Nanobody changes against a Sporocytophaga DUF2383 domain-containing protein

Target sequence: MKNKAVNSVNALNEILSSRQEAYRKAFSLTLARPVHELMHNHFRKSLILKEELNKIQGSTNIEDRFEISFSKNIWSDLGSAIENGGINKEQTVFDAFVQAEEGTIEDIAEIIENSPDADENSKAVLLRIKKEVSDDLKEIKSLWISE

Starting nanobody (VHH) sequence: QVQLQESGGGLVQAGGSLRLSCAASGSISSIFISGWYRQAPGKEREFVAGISLGVNANYADSVKGRFTISRDNAKNTVYLQMNSLKPEDTAVYYCAVQTRYGGRSRKLLEEQVSYWGQGTQVTVSS

The two are predicted to dock like this:
């Protein structure tokens, strides 16, 4: 019995699902229009990234002997905190989403680093997803820093 | 830049209850993990309870079922409800917060604590 063995593609799919849900829950927040639009865009991006990830679901094994649960859990906690009214100020929203995105990027990097034998197509998809999440993070920071 | 103010400590008989509070103020952009450590005389400081974003709580085994951590996110205040207190719970209780997830963990890790409170004494008499 392998209690901590998880398929890394499934783990990333769960991370992206939790990310998607956290952004969806943020729709209920009273935020400035550009921030609200950003939340909608990143929600939709999560769907696109899951579709890209599905292209490698059955491909050459991304070897998986470790558990990647950190950012899934952070996204889930963030979504719950938004639902419960615990995160509602724009400053706090930005910082929380920034740290969750940073965690997502780190988890993707960990998957890539721990899968040296993954085929080149799978590596390319993972790198593209990481790039897209990194761009989303830059967008959050740019909107924040433009003050 | 974050200031932490504990309150609610004191003297209580075994079997009694106390509620500790820790109010955070100052330049608070985010406090991702809040919690409590305690230190008895002559012992090392030990983890008591932590809560991530006010929604995910975890506890030291020695206090599970007796202590409850919660957070009022609107007030940036974390609470520790301590029930069924025992003499071995006697210690200085320190509020601790992390403003970043460190070590890829949502648990309150001593080496990742960003700010510490000054401590509040809890004394449980027989």
């Amino acid at each position: 019995m392998k209690n901590k063995a998880v398929n890394s593609v499934n783990a990333l799919n769960e991370i992206l699902s939790s990310r998607q849900e956290a952004y969806r829950k943020a729709f209920s927040l009273t935020l400035a229009r550009p921030v609200h639009e950003l939340m909608h865009n990143h929600f939709r991006k999560s769907l696109i990234l899951k579709e890209e990830l599905n292209k490698i679901q059955g491909s050459t094994n991304i070897e998986d002997r470790f558990e990647i649960s950190f950012s899934k859990n952070i996204w889930s906690d963030l979504g719950s905190a938004i639902e419960n009214g615990g995160i509602n100020k724009e400053q706090t929203v930005f910082d929380a989403f920034v740290q969750a995105e940073e965690g997502t990027i780190e988890d993707i990097a960990e998957i890539i680093e721990n899968s040296p034998d993954a085929d080149e197509n799978s590596k390319a998809v993972l790198l593209r997803i990481k790039k897209e999440v990194s761009d989303d993070l830059k967008e959050i920071k740019s909107l924040w820093i433009s003050e | 830049q974050v200031q932490l103010q504990e309150s609610g400590g004191g003297l209580v008989q075994a079997g009694g209850s106390l509620r500790l509070s820790c109010a955070a103020s100052g330049s608070i952009s985010s406090i991702f993990i809040s919690g409590w450590y305690r230190q008895a005389p002559g012992k090392e400081r030990e983890f008591v309870a932590g809560i991530s974003l006010g929604v995910n709580a975890n506890y030291a085994d020695s206090v599970k079922g007796r202590f409850t951590i919660s957070r009022d996110n609107a007030k940036n205040t974390v609470y520790l409800q301590m029930n069924s207190l025992k003499p071995e719970d006697t210690a200085v209780y320190y509020c601790a917060v992390q403003t970043r997830y460190g070590g890829r963990s949502r648990k309150l890790l001593e080496e990742q604590v960003s700010y510490w409170g000054q401590g509040t004494q809890v004394t449980v008499s027989s």

The site was a mostly helical face of the target, where nonpolar F70, I74, L78, A81 and A96 lay among acidic D77, D95, E102, E106 and D107, beside a loop containing G86. The nanobody's CDR1 started against target T92 to Q99 and its CDR2 against D77 to A81, while CDR3 reached both F70 to D77 and Q99 to D107. Numbering is sequential along each chain and follows no antibody scheme. All structures and binding effects were computed, and none was measured.

1. The predicted outcome for S30D+S52T+A57T, compared with the starting design, was a gain. In CDR2, T52 kept serine's hydrogen bond to target D77 and added packing against it, while T57 stayed off the interface. Binder G54 gained a backbone hydrogen bond to D77, and binder L53 moved from target D77 and L78 to A81 and G86. In CDR1, D30 gave up a hydrogen bond to target D95 and put a like charge beside it. A better-seated CDR2 may have outweighed that repulsion, but no single change could be credited. This mutant became the current lead.

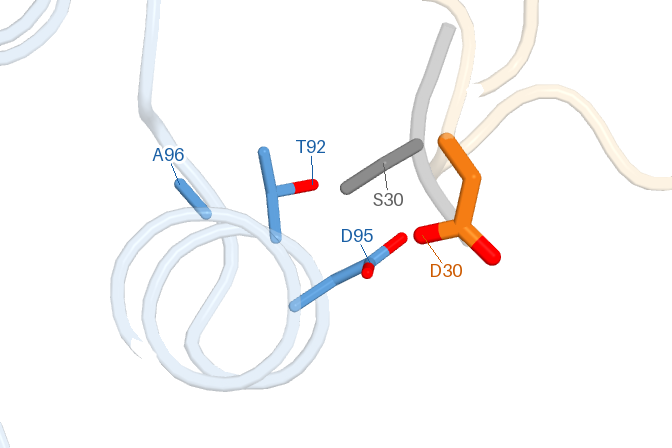
S30D near target T92, D95 and A96, with the old side chain gray, the new one orange and target residues blue. In every panel, a dashed line is a polar contact in that particular model; the text goes by what most predictions agree on, which may be fewer bonds.

2. Computed against the current lead, R106E was flat for binding. This CDR3 arginine had rested against target N73 and D77, and glutamate kept only the N73 contact. Tolerance of a charge reversal suggested that position 106 contributed little electrostatically. The lead kept R106.

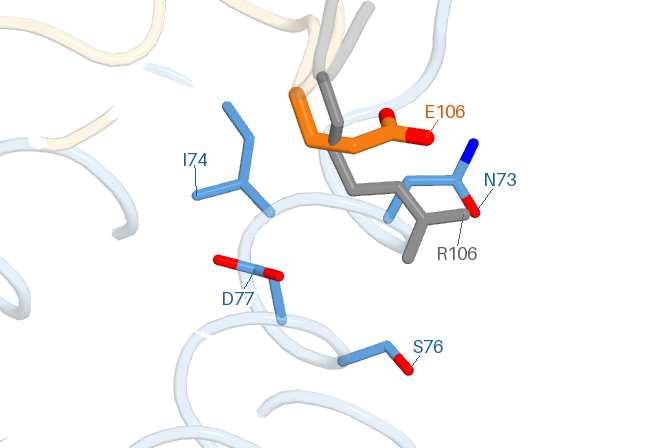
R106E with target N73, I74, S76 and D77.

3. N56R was flagged in the prediction as probably far looser than the current lead. In CDR2, N56 had hydrogen-bonded to target D77, and with arginine the nanobody could not be placed reliably. A positive charge might seem suited to aspartate, but the long side chain may not have fitted where the short amide did.

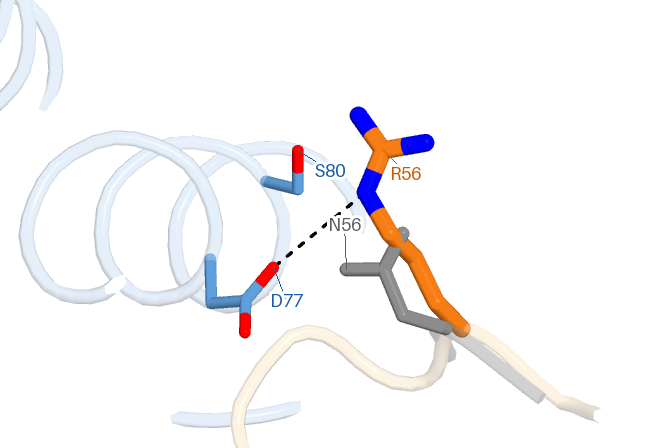
N56R with target D77 and S80.

4. For modelled binding to the target, L53F was very harmful. The CDR2 leucine had nestled against target A81, G86 and I87, with a backbone hydrogen bond to N84. The mutant had no dependable binding geometry, perhaps because a rigid ring was too large for this junction of helix and loop.

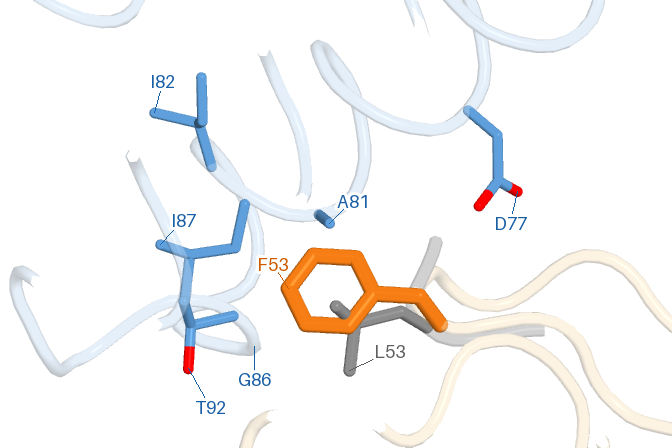
L53F overlaid on the lead's pose, near target A81, G86 and I87.

5. As for Y101N, the binder was predicted to end up binding far worse. Y101 in CDR3 had lain against target I74 and D77, hydrogen-bonding to D77 and, through the backbone, to Q99. No convincing complex emerged with asparagine, which can form hydrogen bonds but probably lacked the ring's reach and packing surface.

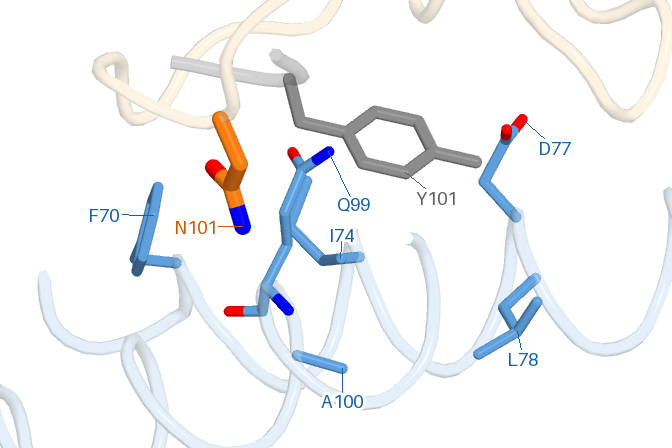
Y101N overlaid on the lead's pose, near target I74, D77, L78 and Q99.

6. The computed outcome for T52F, relative to the current lead, was a large loss. Threonine had supplied both a hydrogen bond and close packing at target D77, whereas the mutant's placement was uncertain. Phenylalanine removed the hydroxyl and likely crowded the carboxylate with a nonpolar ring.

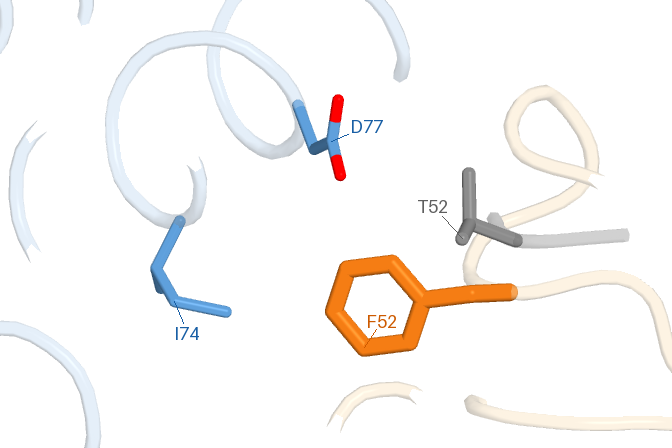
T52F with target I74 and D77.

7. Computed against the current lead, F32Y was strongly negative for binding. F32 in CDR1 had sat against target D95 and A96, and adding just a hydroxyl left the complex unresolved. The ring tip may have occupied a space with neither room nor a partner for a polar group.

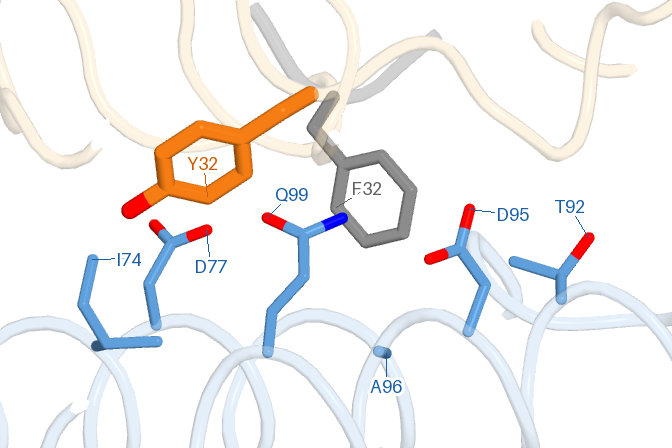
F32Y overlaid on the lead's pose, near target D95, A96 and Q99.

8. The prediction flagged D30Y+L53Y+Y101K as probably much looser than the current lead. The changes removed the like charge near target D95, but also replaced the leucine at target A81, G86 and I87 and the tyrosine at I74 and D77. No trustworthy arrangement was found. A ring at 53 and loss of the ring at 101 had each been costly alone, so either could have contributed, and the effect of D30Y remained unknown.

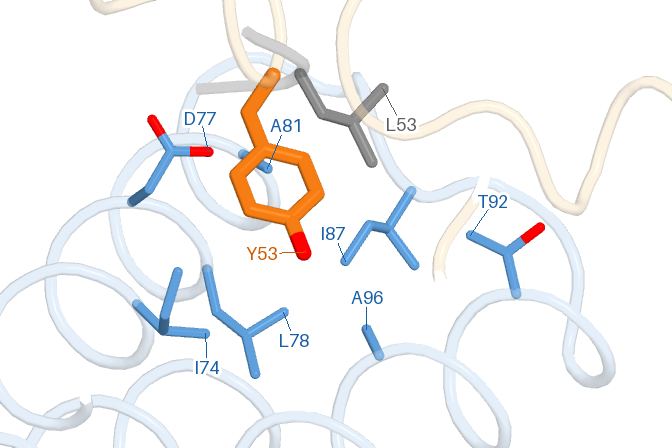
L53Y overlaid on the lead's pose, near target L78, A81 and I87.

9. For predicted binding, D30S+K107E+S114D was inconsequential. S30 regained its hydrogen bond to target D95, while binder L53 lost contact with G86. CDR3 positions 107 and 114 had no lasting target contact before or after. Relieving the like-charge pairing brought no net benefit in this combination, and the current lead stayed.

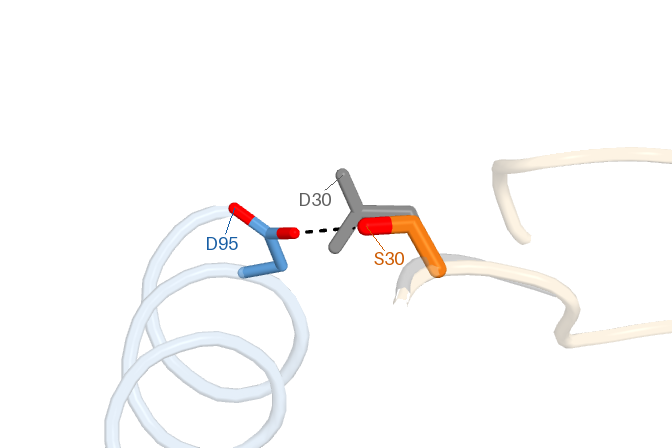
D30S with target D95.

10. With T52H, the modelled binder ended up binding far worse. Histidine still touched and hydrogen-bonded to target D77, but its neighbours rearranged. Binder G54 and N56 lost their hydrogen bonds to D77, and binder L53 slid from target G86 back to D77 and L78. As with phenylalanine, bulk seemed the likely problem: the ring kept its own contacts at the expense of the surrounding loop.

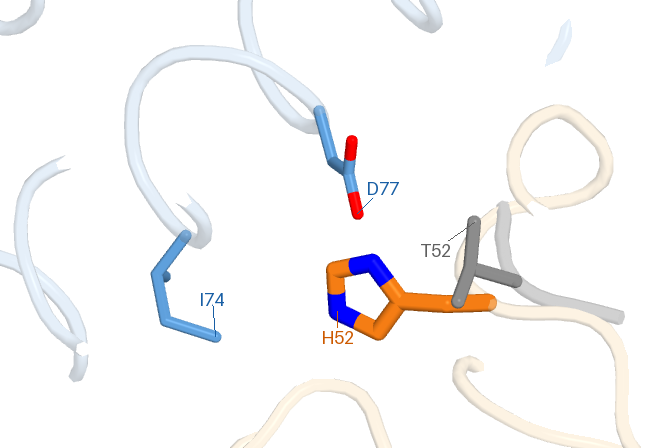
T52H with target I74 and D77.

11. The predicted outcome for L53I, set against the current lead, was a gain. Isoleucine kept the packing against target A81, G86 and I87, though the backbone hydrogen bond to N84 disappeared. Farther away, binder R104 gained contact with target G103 and a salt bridge to E106. A branched aliphatic residue of the same size may have subtly reseated the nanobody, but local contacts alone did not explain the gain. L53I was carried forward.

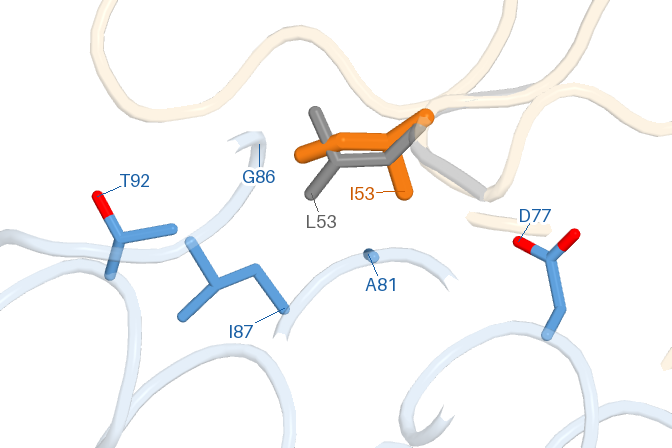
L53I with target A81, G86 and I87.

12. Computed against the current lead, F32H was sharply negative for binding. Phenylalanine's packing at target D95 and A96 gave way to an ill-defined complex. Histidine retained a flat ring, but a smaller, more polar one that probably suited the surface around A96 poorly.

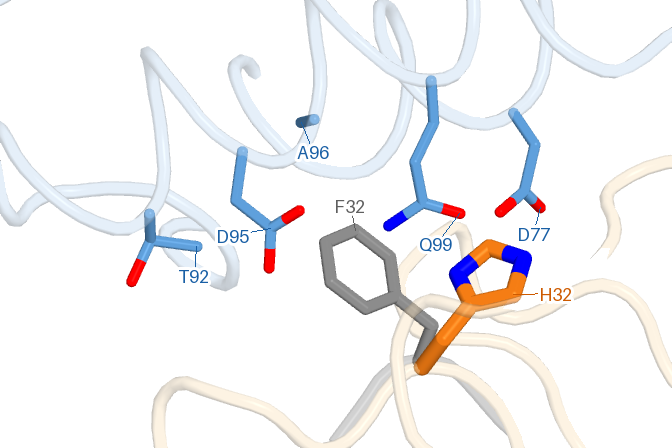
F32H overlaid on the lead's pose, near target T92, D95 and A96.

13. F32Q was flagged by the modelling as probably far looser than the current lead. With a flexible amide replacing the ring at target D95 and A96, the nanobody found no clear docking position. Polar target residues lay nearby, but the potential for hydrogen bonds apparently could not replace nonpolar packing.

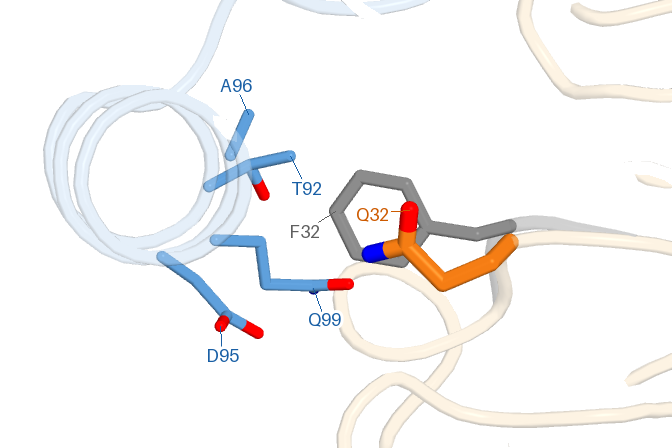
F32Q overlaid on the lead's pose, near target D95, A96 and Q99.

14. For computed binding, S29P+I53L+R100K was severely harmful. Binder S29 had made a backbone hydrogen bond to target T92, I53 had contacted A81, G86 and I87, and R100 had lain along Q99 while forming a salt bridge with E102. The mutant could not be positioned with confidence. Proline may have distorted CDR1, and lysine may have reproduced arginine's CDR3 contacts poorly. Leucine at 53 had supported a defined complex earlier, so that reversion seemed unlikely to be the whole cause.

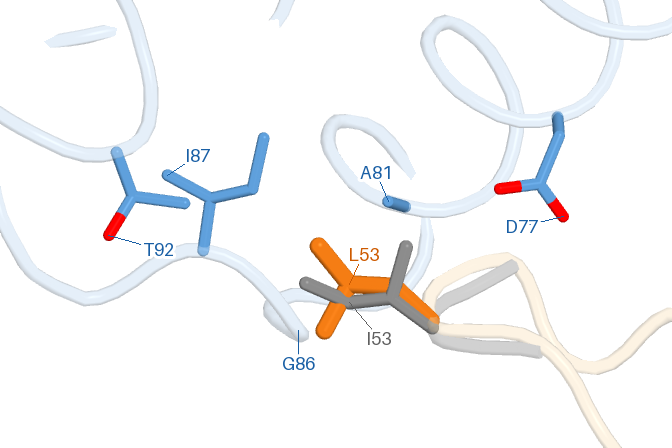
I53L with target A81, G86, I87 and T92.

15. As for Q112Y, the binder was predicted to bind better. Neither residue at this CDR3 position made steady contact with the target, and binder R104 lost its contact with target G103. The contacts did not explain the improvement, though an effect on loop shape was possible. Q112Y joined the current lead.

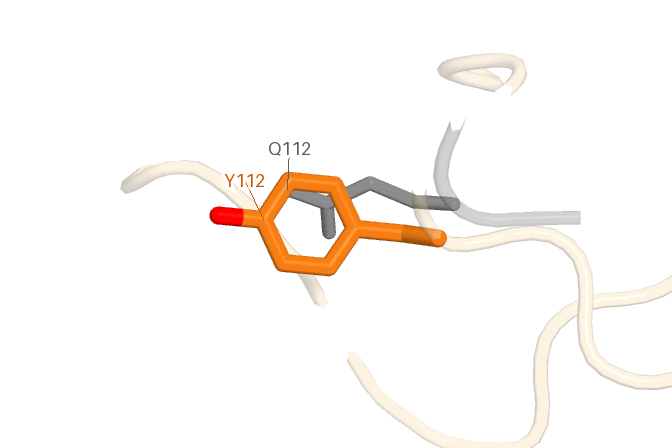
Q112Y, with no target residue close enough to be drawn.

16. The modelled outcome for S105P, compared with the current lead, was a large loss. Serine had only grazed target I74, and proline only grazed F70. Elsewhere in CDR3, however, Y101 lost contact with target L78, R104 lost its salt bridge to E106, and R106 came away from D77. A hydrogen bond gained between binder N56 and target D77 did not compensate. Proline's restricted backbone probably reshaped the loop that presented these side chains.

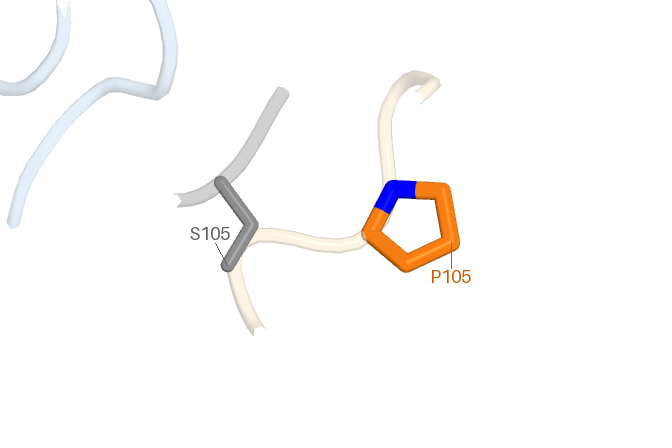
S105P, with the earlier binder overlaid on the new pose and no target residue near enough to draw.

17. Computed against the current lead, F32I was heavily negative for binding. F32 had reached target L78, D95 and A96, whereas isoleucine held no persistent contact. Binder D30 also lost its hold on target T92, and binder Y101 its contact with L78. Hydrophobicity alone appeared insufficient without the length and flat shape of the phenyl ring.

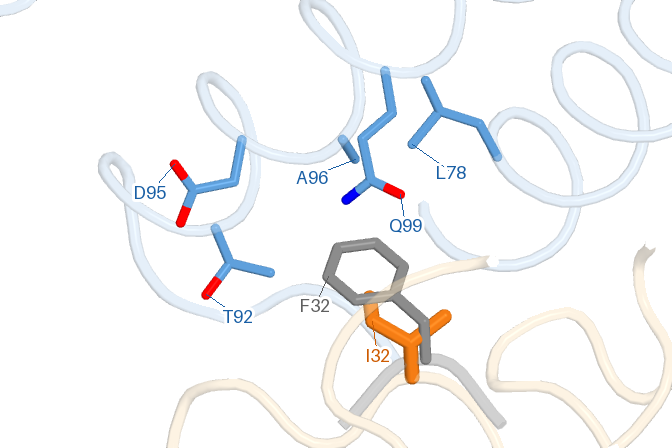
F32I with target L78, T92, D95 and A96.

18. The prediction flagged D30S+I53L+S114D as probably looser than the current lead. S30 exchanged aspartate's hydrogen bond and packing at target T92 for a hydrogen bond to D95. L53 touched target A81 and I87 where isoleucine had touched A81 and G86, and binder Y101 lost target L78. Position 114 remained out of contact. The loss agreed with the earlier preference for I53, although this mutant did not separate the changes. The current lead was retained.

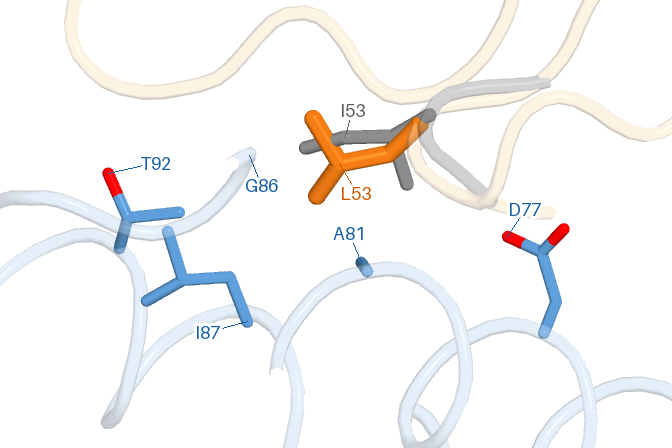
I53L with target D77, A81, G86 and I87.

The best design was mutant 15, carrying S30D+S52T+L53I+A57T+Q112Y, and it was predicted to bind far better than the starting nanobody, with a confidently modelled interface.

Final sequence: QVQLQESGGGLVQAGGSLRLSCAASGSISDIFISGWYRQAPGKEREFVAGITIGVNTNYADSVKGRFTISRDNAKNTVYLQMNSLKPEDTAVYYCAVQTRYGGRSRKLLEEYVSYWGQGTQVTVSS

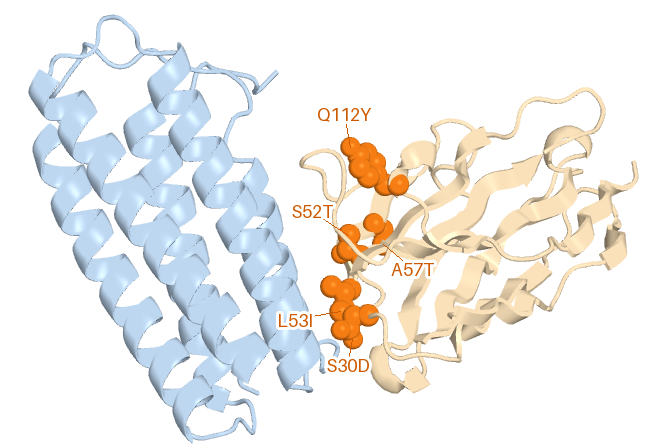
The whole final complex, with the target pale blue, the binder pale orange and side chains that differ from the start as orange spheres.

For this target, the predictions favored closely fitted nonpolar side chains alongside hydrogen bonds to target D77. Binder position 32 did best as phenylalanine against target L78, D95 and A96, with tyrosine, histidine, glutamine and isoleucine all far behind. Position 101 favored tyrosine, which combined packing at target I74 and L78 with a hydrogen bond to D77. In CDR2, the preferred arrangement was a small hydroxyl-bearing threonine at 52 and the G54 backbone both engaging target D77, with a compact isoleucine at 53 against A81 and G86.

The target's acidic patch was met by binder R100 at E102 and R104 at E106, D107 and E110, though neither arginine was changed alone. Charge at binder 106 mattered little, and Y112 was favored without steady target contact. The predictions argued against rings at binder 52 or 53, arginine at 56, and proline at 105, where even a residue that scarcely met the target appeared to matter for positioning its neighbours.